A methionine at the very tip of the target's chain begins a strand that runs along this binding site. The site lies on a cation transporter from Halomonadaceae, possibly a single domain of it, and is made mostly of strands, with a few loop residues. The binder is a nanobody of 114 residues, numbered sequentially rather than by an antibody scheme. Nothing here comes from a binding experiment: all structures and effects are predictions.

Target sequence: MSMINTIQAHVIGASRYEVEGIKGAKLIIMNEADPTNDNLFGFQTSTMSAPYEMVDRIRELNPRLPGNLELDVEIRASQGKVTMHAIAVREASVSGRSRQADAKPDAASGKTS

Starting nanobody: QVQLVESGGGLVQAGGSLRLSCAASGSIFINAVFGWYRQAPGKQRELVAAIASNGNTLYADSVKGRFTLSRDNAKNTVYLQMNSLKPEDTAVYYCNVALFWEYWGQGTQVTVSS

Computed backbone of the complex, before any changes:
Amino acid sequence: MSMINTIQAHVIGASRYEVEGIKGAKLIIMNEADPTNDNLFGFQTSTMSAPYEMVDRIRELNPRLPGNLELDVEIRASQGKVTMHAIAVREASVSGRSRQADAKPDAASGKTS
Amino acid sequence: QVQLVESGGGLVQAGGSLRLSCAASGSIFINAVFGWYRQAPGKQRELVAAIASNGNTLYADSVKGRFTLSRDNAKNTVYLQMNSLKPEDTAVYYCNVALFWEYWGQGTQVTVSS
Repeated sequence: MSMINTIQAHVIGASRYEVEGIKGAKLIIMNEADPTNDNLFGFQTSTMSAPYEMVDRIRELNPRLPGNLELDVEIRASQGKVTMHAIAVREASVSGRSRQADAKPDAASGKTS
Repeated sequence: QVQLVESGGGLVQAGGSLRLSCAASGSIFINAVFGWYRQAPGKQRELVAAIASNGNTLYADSVKGRFTLSRDNAKNTVYLQMNSLKPEDTAVYYCNVALFWEYWGQGTQVTVSS
């Protein structure tokens, strides 16, 4: 069973493979290190599976990498685990659909100087 | 640092209802997936329900039609409404939040008496 969501991710790059006719790709994503792990500092990387053609789509998009991209992801639930598979990529939006916008930065006027 | 606090568990008779809550403290990325899992003694932990930031949900077949998961993004809280409870639903229920790494709550006991 699965569902679709849209996220923003800081993508370092992508690679693809073909082994004995089986094709696929991986996105390489940078995250801040897990703050609850005392053995880590700074950033760490994750990989997210993607279709083989994702490398072509990123090449056509020609984004500045490393950088934020908007991804459609399939969230798969199987045998008590949730995993993610990237299915589409776009330039990052200023206010992504899956990110709650700042409600209103503004209002009050902060007249400052 | 992310912390998850479950509440709402307890003892209830078969056919009854409970509402579990999971409140997340700290900065949770809005794109994270919240989930409820359960583990009965001697059994493997299993997914009960999950909800994505856009409101899409998944349910285990054993709870479809009886359990409803909802999300309040402003409060960083998810709610699991459990109706028509059965003794087989007896377990420790854990809240989980995942994006690229995951966080687990301490668990809350749900006991359904016959």

At the start, the binder's CDR2 lies along target Met1 to Asn5, CDR1 touches Ile7 and Ile75, and CDR3 reaches Met84, Ile29, Met48 and the loop around Asp34. Each step makes one replacement in the parent, the best design so far.

## Step 1: p.Ala52Glu

Binder Ala52, in CDR2, rests against target Met3 and Asn5. With glutamate here, predicted affinity is far lower. The complex cannot be modelled with confidence, so its contacts are uncertain. A long, charged side chain probably cannot fit where a methyl group sat.

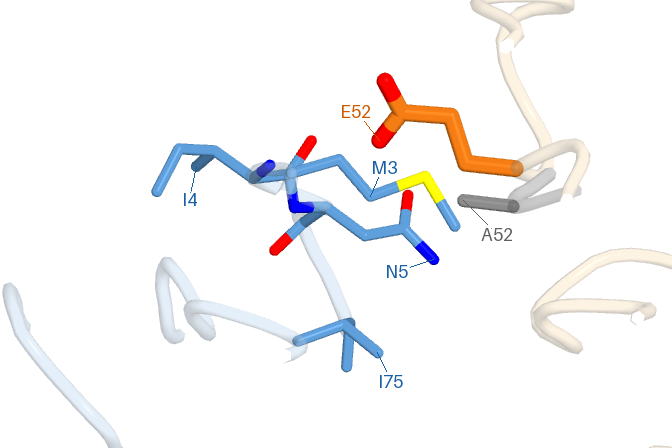
p.Ala52Glu near target Met3, Ile4, Asn5 and Ile75, with the old side chain gray, the new one orange and target residues blue. The close-ups each come from a single predicted structure, whose polar contacts are dashed; the text goes by what most predictions agree on, which may be fewer bonds.

## Step 2: p.Tyr59Asn

Binder Tyr59, also in CDR2, only grazes target Met1. The predicted effect of asparagine is negative. It grazes Met1 too, while binder Trp101 loses its hydrogen bond to the backbone of target Glu32. The local contacts offer no explanation.

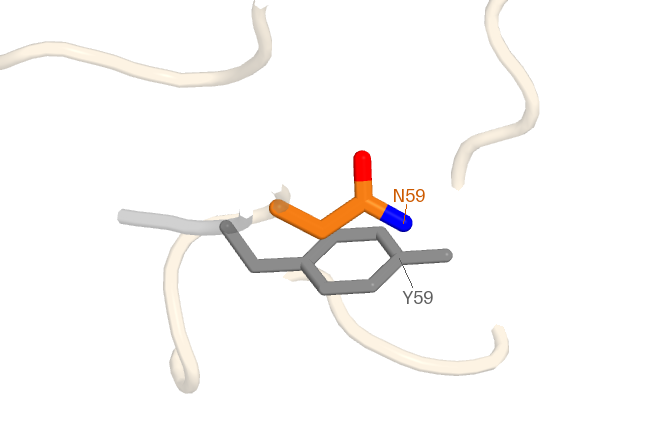
p.Tyr59Asn, with no target residue near enough to draw.

## Step 3: p.Trp101Asn

In CDR3, binder Trp101 lies against target Asp34 and Pro35 and hydrogen-bonds to the Glu32 backbone. Asparagine leaves predicted affinity about the same, and the parent stays. The new residue merely brushes target Gln44 and Ser46, suggesting that the large ring contributes less than its contacts imply.

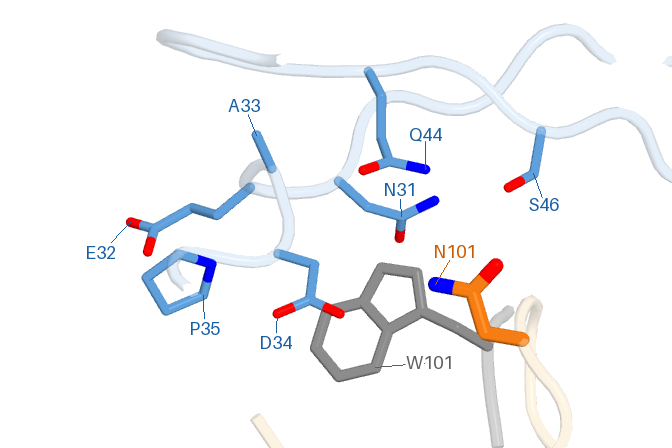
p.Trp101Asn beside target Glu32, Asp34, Pro35, Gln44 and Ser46.

## Step 4: p.Tyr59Phe

This replacement removes the hydroxyl from binder Tyr59, which hardly reaches target Met1. The predicted effect is neutral, and tyrosine stays. Phenylalanine makes the same faint contact. Binder Trp101 again loses its bond to target Glu32, so that loss is unlikely to explain step 2. The ring at 59 may instead support the nanobody's own structure.

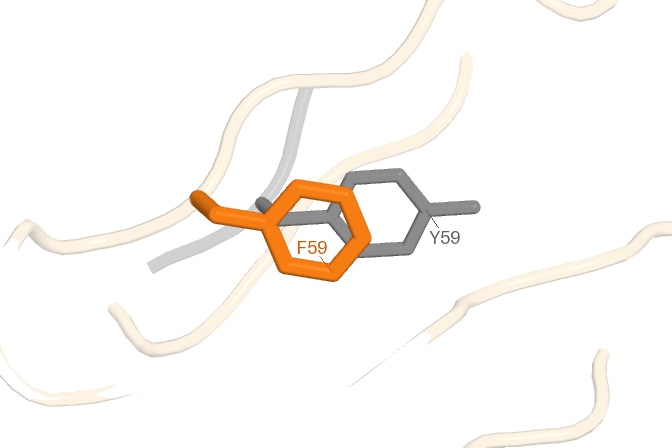
p.Tyr59Phe, with no target residue within drawing distance.

## Step 5: p.Leu99Tyr

Binder Leu99, in CDR3, sits against target Met84. The tyrosine variant is superior by the score and becomes the parent. Tyr99 keeps the Met84 contact, but the pose shifts: binder Trp101 now touches target Asn31 and gives up its Glu32 bond. An aromatic face may suit the methionine better, though the gain could also come from the new seating.

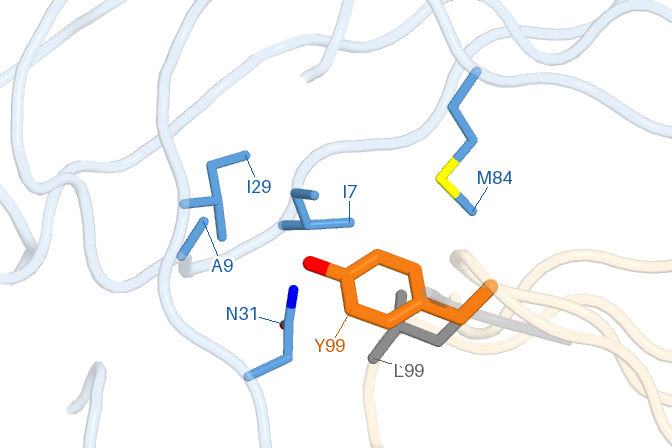
p.Leu99Tyr among target Ile7, Ala9, Ile29, Asn31 and Met84.

## Step 6: p.Tyr103Phe

At the end of CDR3, binder Tyr103 contacts target Thr36. Phenylalanine makes no appreciable difference to predicted affinity and is not carried forward. It touches target Pro35 as well as Thr36, and binder Trp101 adds contact with target Glu32. The hydroxyl seems dispensable in this parent.

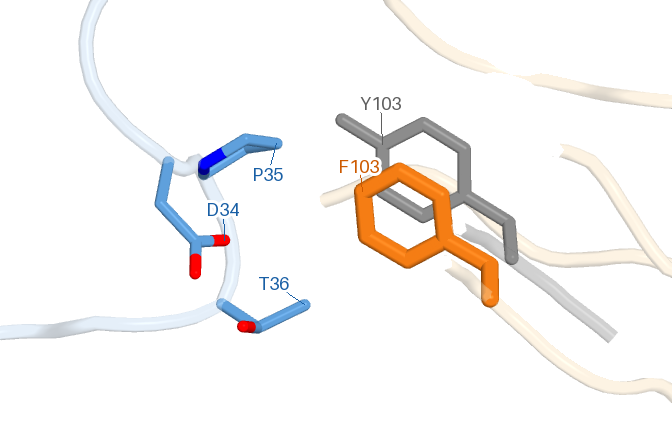
p.Tyr103Phe beside target Asp34, Pro35 and Thr36.

## Step 7: p.Ser53Ala

Binder Ser53, in CDR2, forms a hydrogen bond with target Asn5. Predicted affinity is lower with alanine, which retains only a glancing contact with Asn5. Since the two side chains differ by just a hydroxyl, the missing bond is the likely cause.

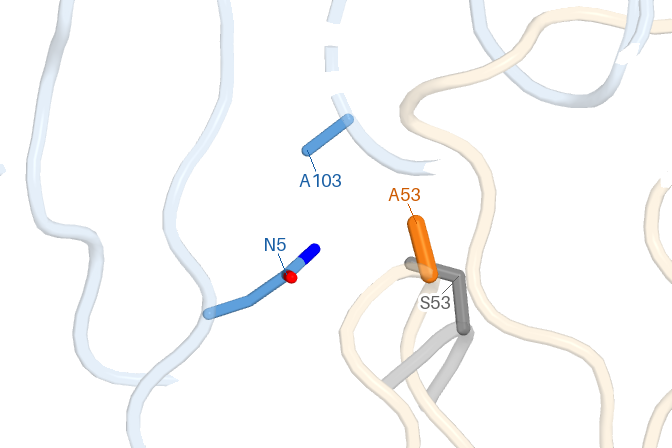
p.Ser53Ala with target Asn5 and Ala103.

## Step 8: p.Ala52Met

Methionine takes the place of binder Ala52, which nestles against target Met3 and Asn5. The predicted effect is strongly negative, and no reliable binding arrangement emerges. A charged and a nonpolar side chain have now fared equally poorly, which points to lack of room.

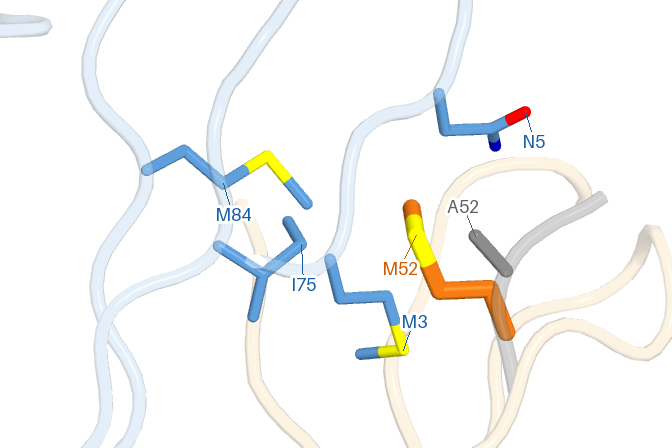
p.Ala52Met among target Met3, Asn5, Ile75 and Met84.

## Step 9: p.Trp101Asn

The replacement from step 3 returns in the Tyr99 parent, where binder Trp101 touches target Asn31 and Asp34. This time predicted affinity is higher, and Asn101 is carried forward. It lies against Asp34, where a compact amide may suit the acidic loop better than a bulky indole. Only position 99 differs between the two parents, so the shift in step 5 probably changed what fits here.

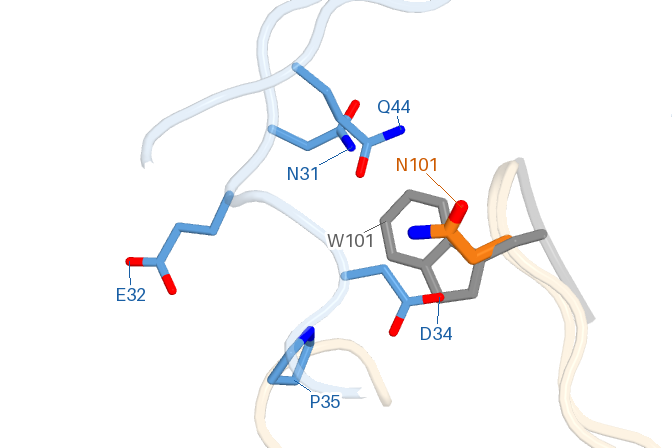
p.Trp101Asn near target Asn31, Glu32, Asp34, Pro35 and Gln44.

## Step 10: p.Asn101Ser

Serine shortens binder Asn101, whose partner is target Asp34. The variant is inferior by the score. Ser101 makes no consistent target contact, and binder Tyr103 loses a hydrogen bond it has to Asp34 in the parent. The backbone of binder Gln1 bonds to Asp34 instead, apparently without compensating. Serine may be too short to reach.

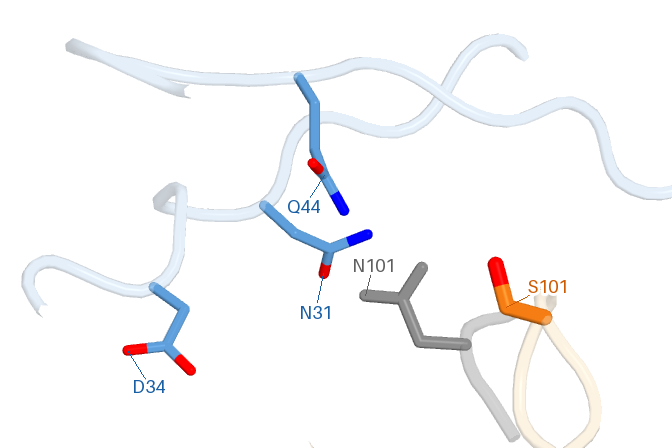
p.Asn101Ser with target Asn31, Asp34 and Gln44.

## Step 11: p.Leu58Thr

Binder Leu58, in CDR2, covers target Met1, Ser2 and Met3. Threonine gives a much lower predicted affinity. Only the Met3 contact survives, although binder Asn54 gains a backbone hydrogen bond to target Asn5. The shorter, more polar side chain probably covers too little of the two methionines.

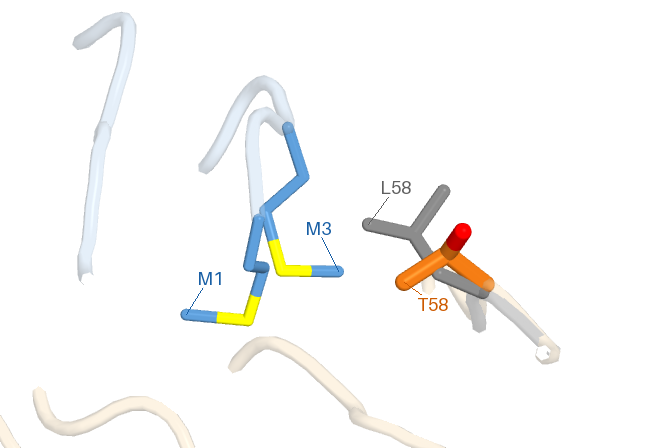
p.Leu58Thr beside target Met1 and Met3, with the old binder overlaid on the new pose.

## Step 12: p.Ala98Lys

Binder Ala98, in CDR3, has no lasting contact with the target. For lysine the predicted effect is positive, and this design becomes the parent. Lys98 hydrogen-bonds to the backbone of target Val82. Its length likely lets it reach a carbonyl that alanine leaves unused, and no salt bridge is needed to explain the gain.

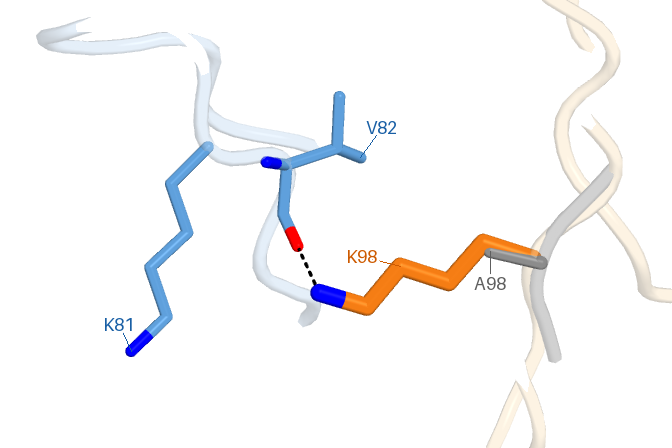
p.Ala98Lys next to target Lys81 and Val82.

## Step 13: p.Asn54Thr

In CDR2, binder Asn54 hydrogen-bonds to the backbone of target Ile4 and lies against Asn5, bonding to it through both side chain and backbone. With threonine, predicted affinity is lower. Thr54 touches target Asn5 and Thr6 but keeps none of those bonds. Elsewhere, the backbone of binder Asn31 bonds to target Asn5, and binder Phe100 meets target Met84. These gains apparently cannot replace the amide's network.

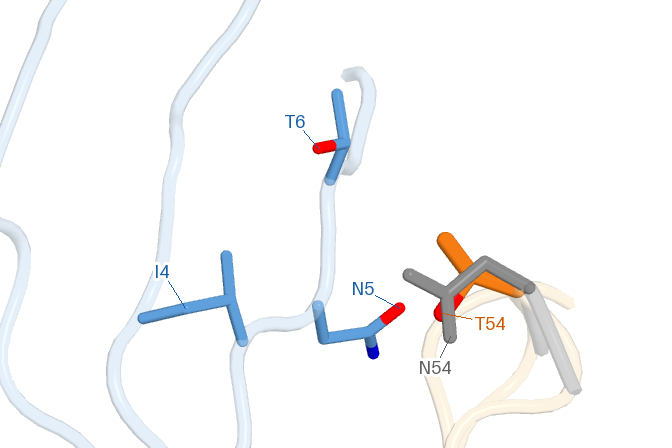
p.Asn54Thr along target Ile4, Asn5 and Thr6.

## Step 14: p.Phe100Arg

Binder Phe100, in CDR3, rests on target Ile29, Ser46 and Met48. The arginine design is far inferior by the score. Arg100 touches target Ser46 and Asn31, hydrogen-bonding to the latter, but leaves Ile29 and Met48. Binder Asn101 and Tyr103 also stop packing against target Asp34. A charged group probably suits this largely nonpolar patch poorly and unsettles the loop.

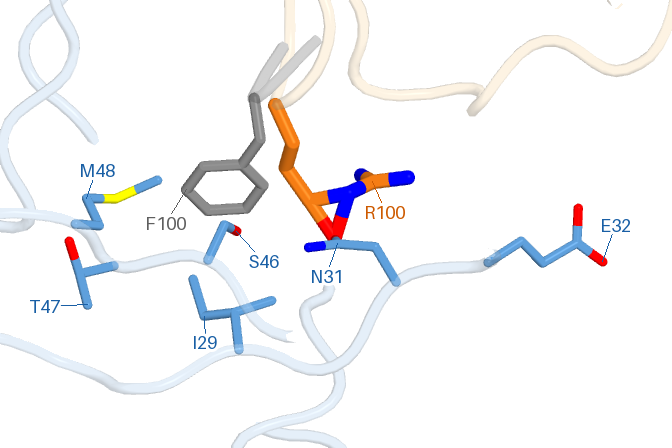
p.Phe100Arg among target Ile29, Asn31, Ser46 and Met48.

## Step 15: p.Asn101Gly

Glycine removes the side chain with which binder Asn101 touches target Asp34. A large negative effect is predicted. Gly101 has no stable target contact, binder Tyr103 loses both its bond and its packing with Asp34, and binder Phe100 leaves target Met48. The only gain is a backbone bond from binder Gln1 to target Thr36. Glycine likely repeats serine's lack of reach while also loosening CDR3.

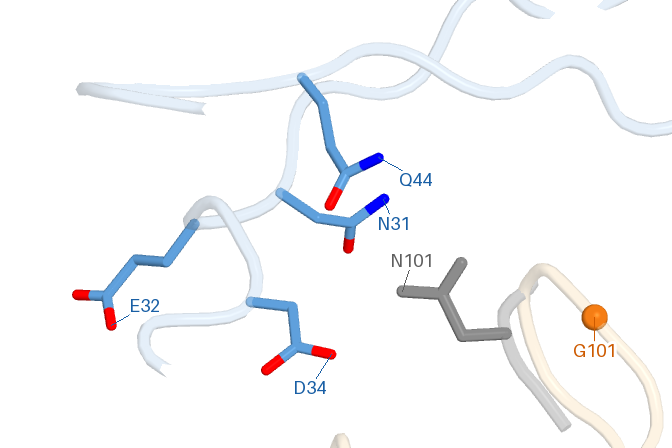
p.Asn101Gly near target Asn31, Glu32, Asp34 and Gln44.

## Step 16: p.Phe100Trp

Tryptophan enlarges the ring that binder Phe100 sets against target Ile29, Ser46 and Met48. Predicted affinity is far lower. Trp100 keeps these contacts and adds packing and a hydrogen bond with target Asn31. However, binder Tyr99 leaves target Ile7, and binder Tyr103 no longer packs against target Asp34. The extra bulk may displace its neighbors; as with arginine, a new bond does not offset the disturbance.

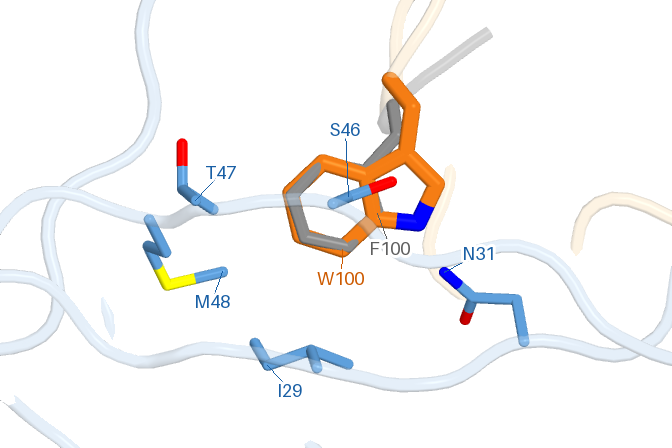
p.Phe100Trp among target Ile29, Asn31, Ser46 and Met48.

## Step 17: p.Asn54Phe

Phenylalanine replaces binder Asn54, with its hydrogen bonds to target Ile4 and Asn5. By the score, the result is greatly inferior. Phe54 only skims target Thr6, and binder Asn56 loses contact with target Met3. Binder Val33 and Leu47 pick up target Met3 and Met1 respectively, and the backbone of binder Asn31 bonds to target Asn5. As with threonine, the lost bonds are the probable cost, here perhaps compounded by bulk.

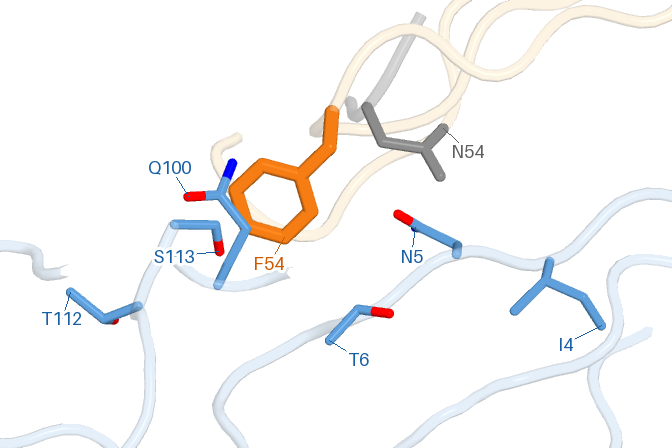
p.Asn54Phe near target Ile4, Asn5 and Thr6.

## What the predictions favor

The best design comes from step 12 and carries p.Ala98Lys, p.Leu99Tyr and p.Trp101Asn, all in CDR3. Its predicted affinity is far higher than that of the start, and its interface is modelled with confidence.

Final nanobody: QVQLVESGGGLVQAGGSLRLSCAASGSIFINAVFGWYRQAPGKQRELVAAIASNGNTLYADSVKGRFTLSRDNAKNTVYLQMNSLKPEDTAVYYCNVKYFNEYWGQGTQVTVSS

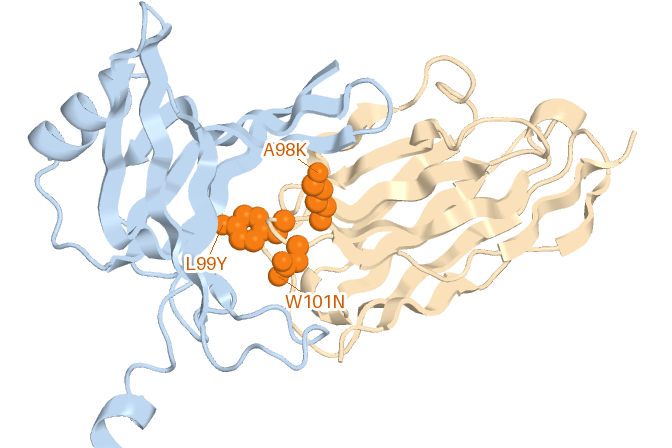
The final complex, with the target pale blue, the binder pale orange and side chains that differ from the start as orange spheres.

Along the target's first strand, the predictions favor keeping CDR2 as it is. Binder position 52 suits a very small side chain, while Ser53 and Asn54 supply hydrogen bonds around target Ile4 and Asn5. Position 58 needs leucine's nonpolar reach over target Met1 to Met3, and either tyrosine or phenylalanine serves at 59.

In CDR3, they favor a long hydrogen-bond donor at binder position 98 for the backbone of target Val82, tyrosine at 99 against target Ile7 and Met84, and phenylalanine at 100 on target Ile29, Ser46 and Met48. Once Tyr99 is present, asparagine at 101 suits target Asp34, with binder Tyr103 alongside. Binder Asn31, Val33 and Asn56 also contact the target but remain untested.

The predictions argue against long side chains at binder position 52, removing hydrogen bonds at 53 or 54, shortening 58, charge or extra bulk at 100, and going smaller than asparagine at 101. Added contacts do not guarantee a gain, and a neutral replacement can be worth retesting after the pose shifts.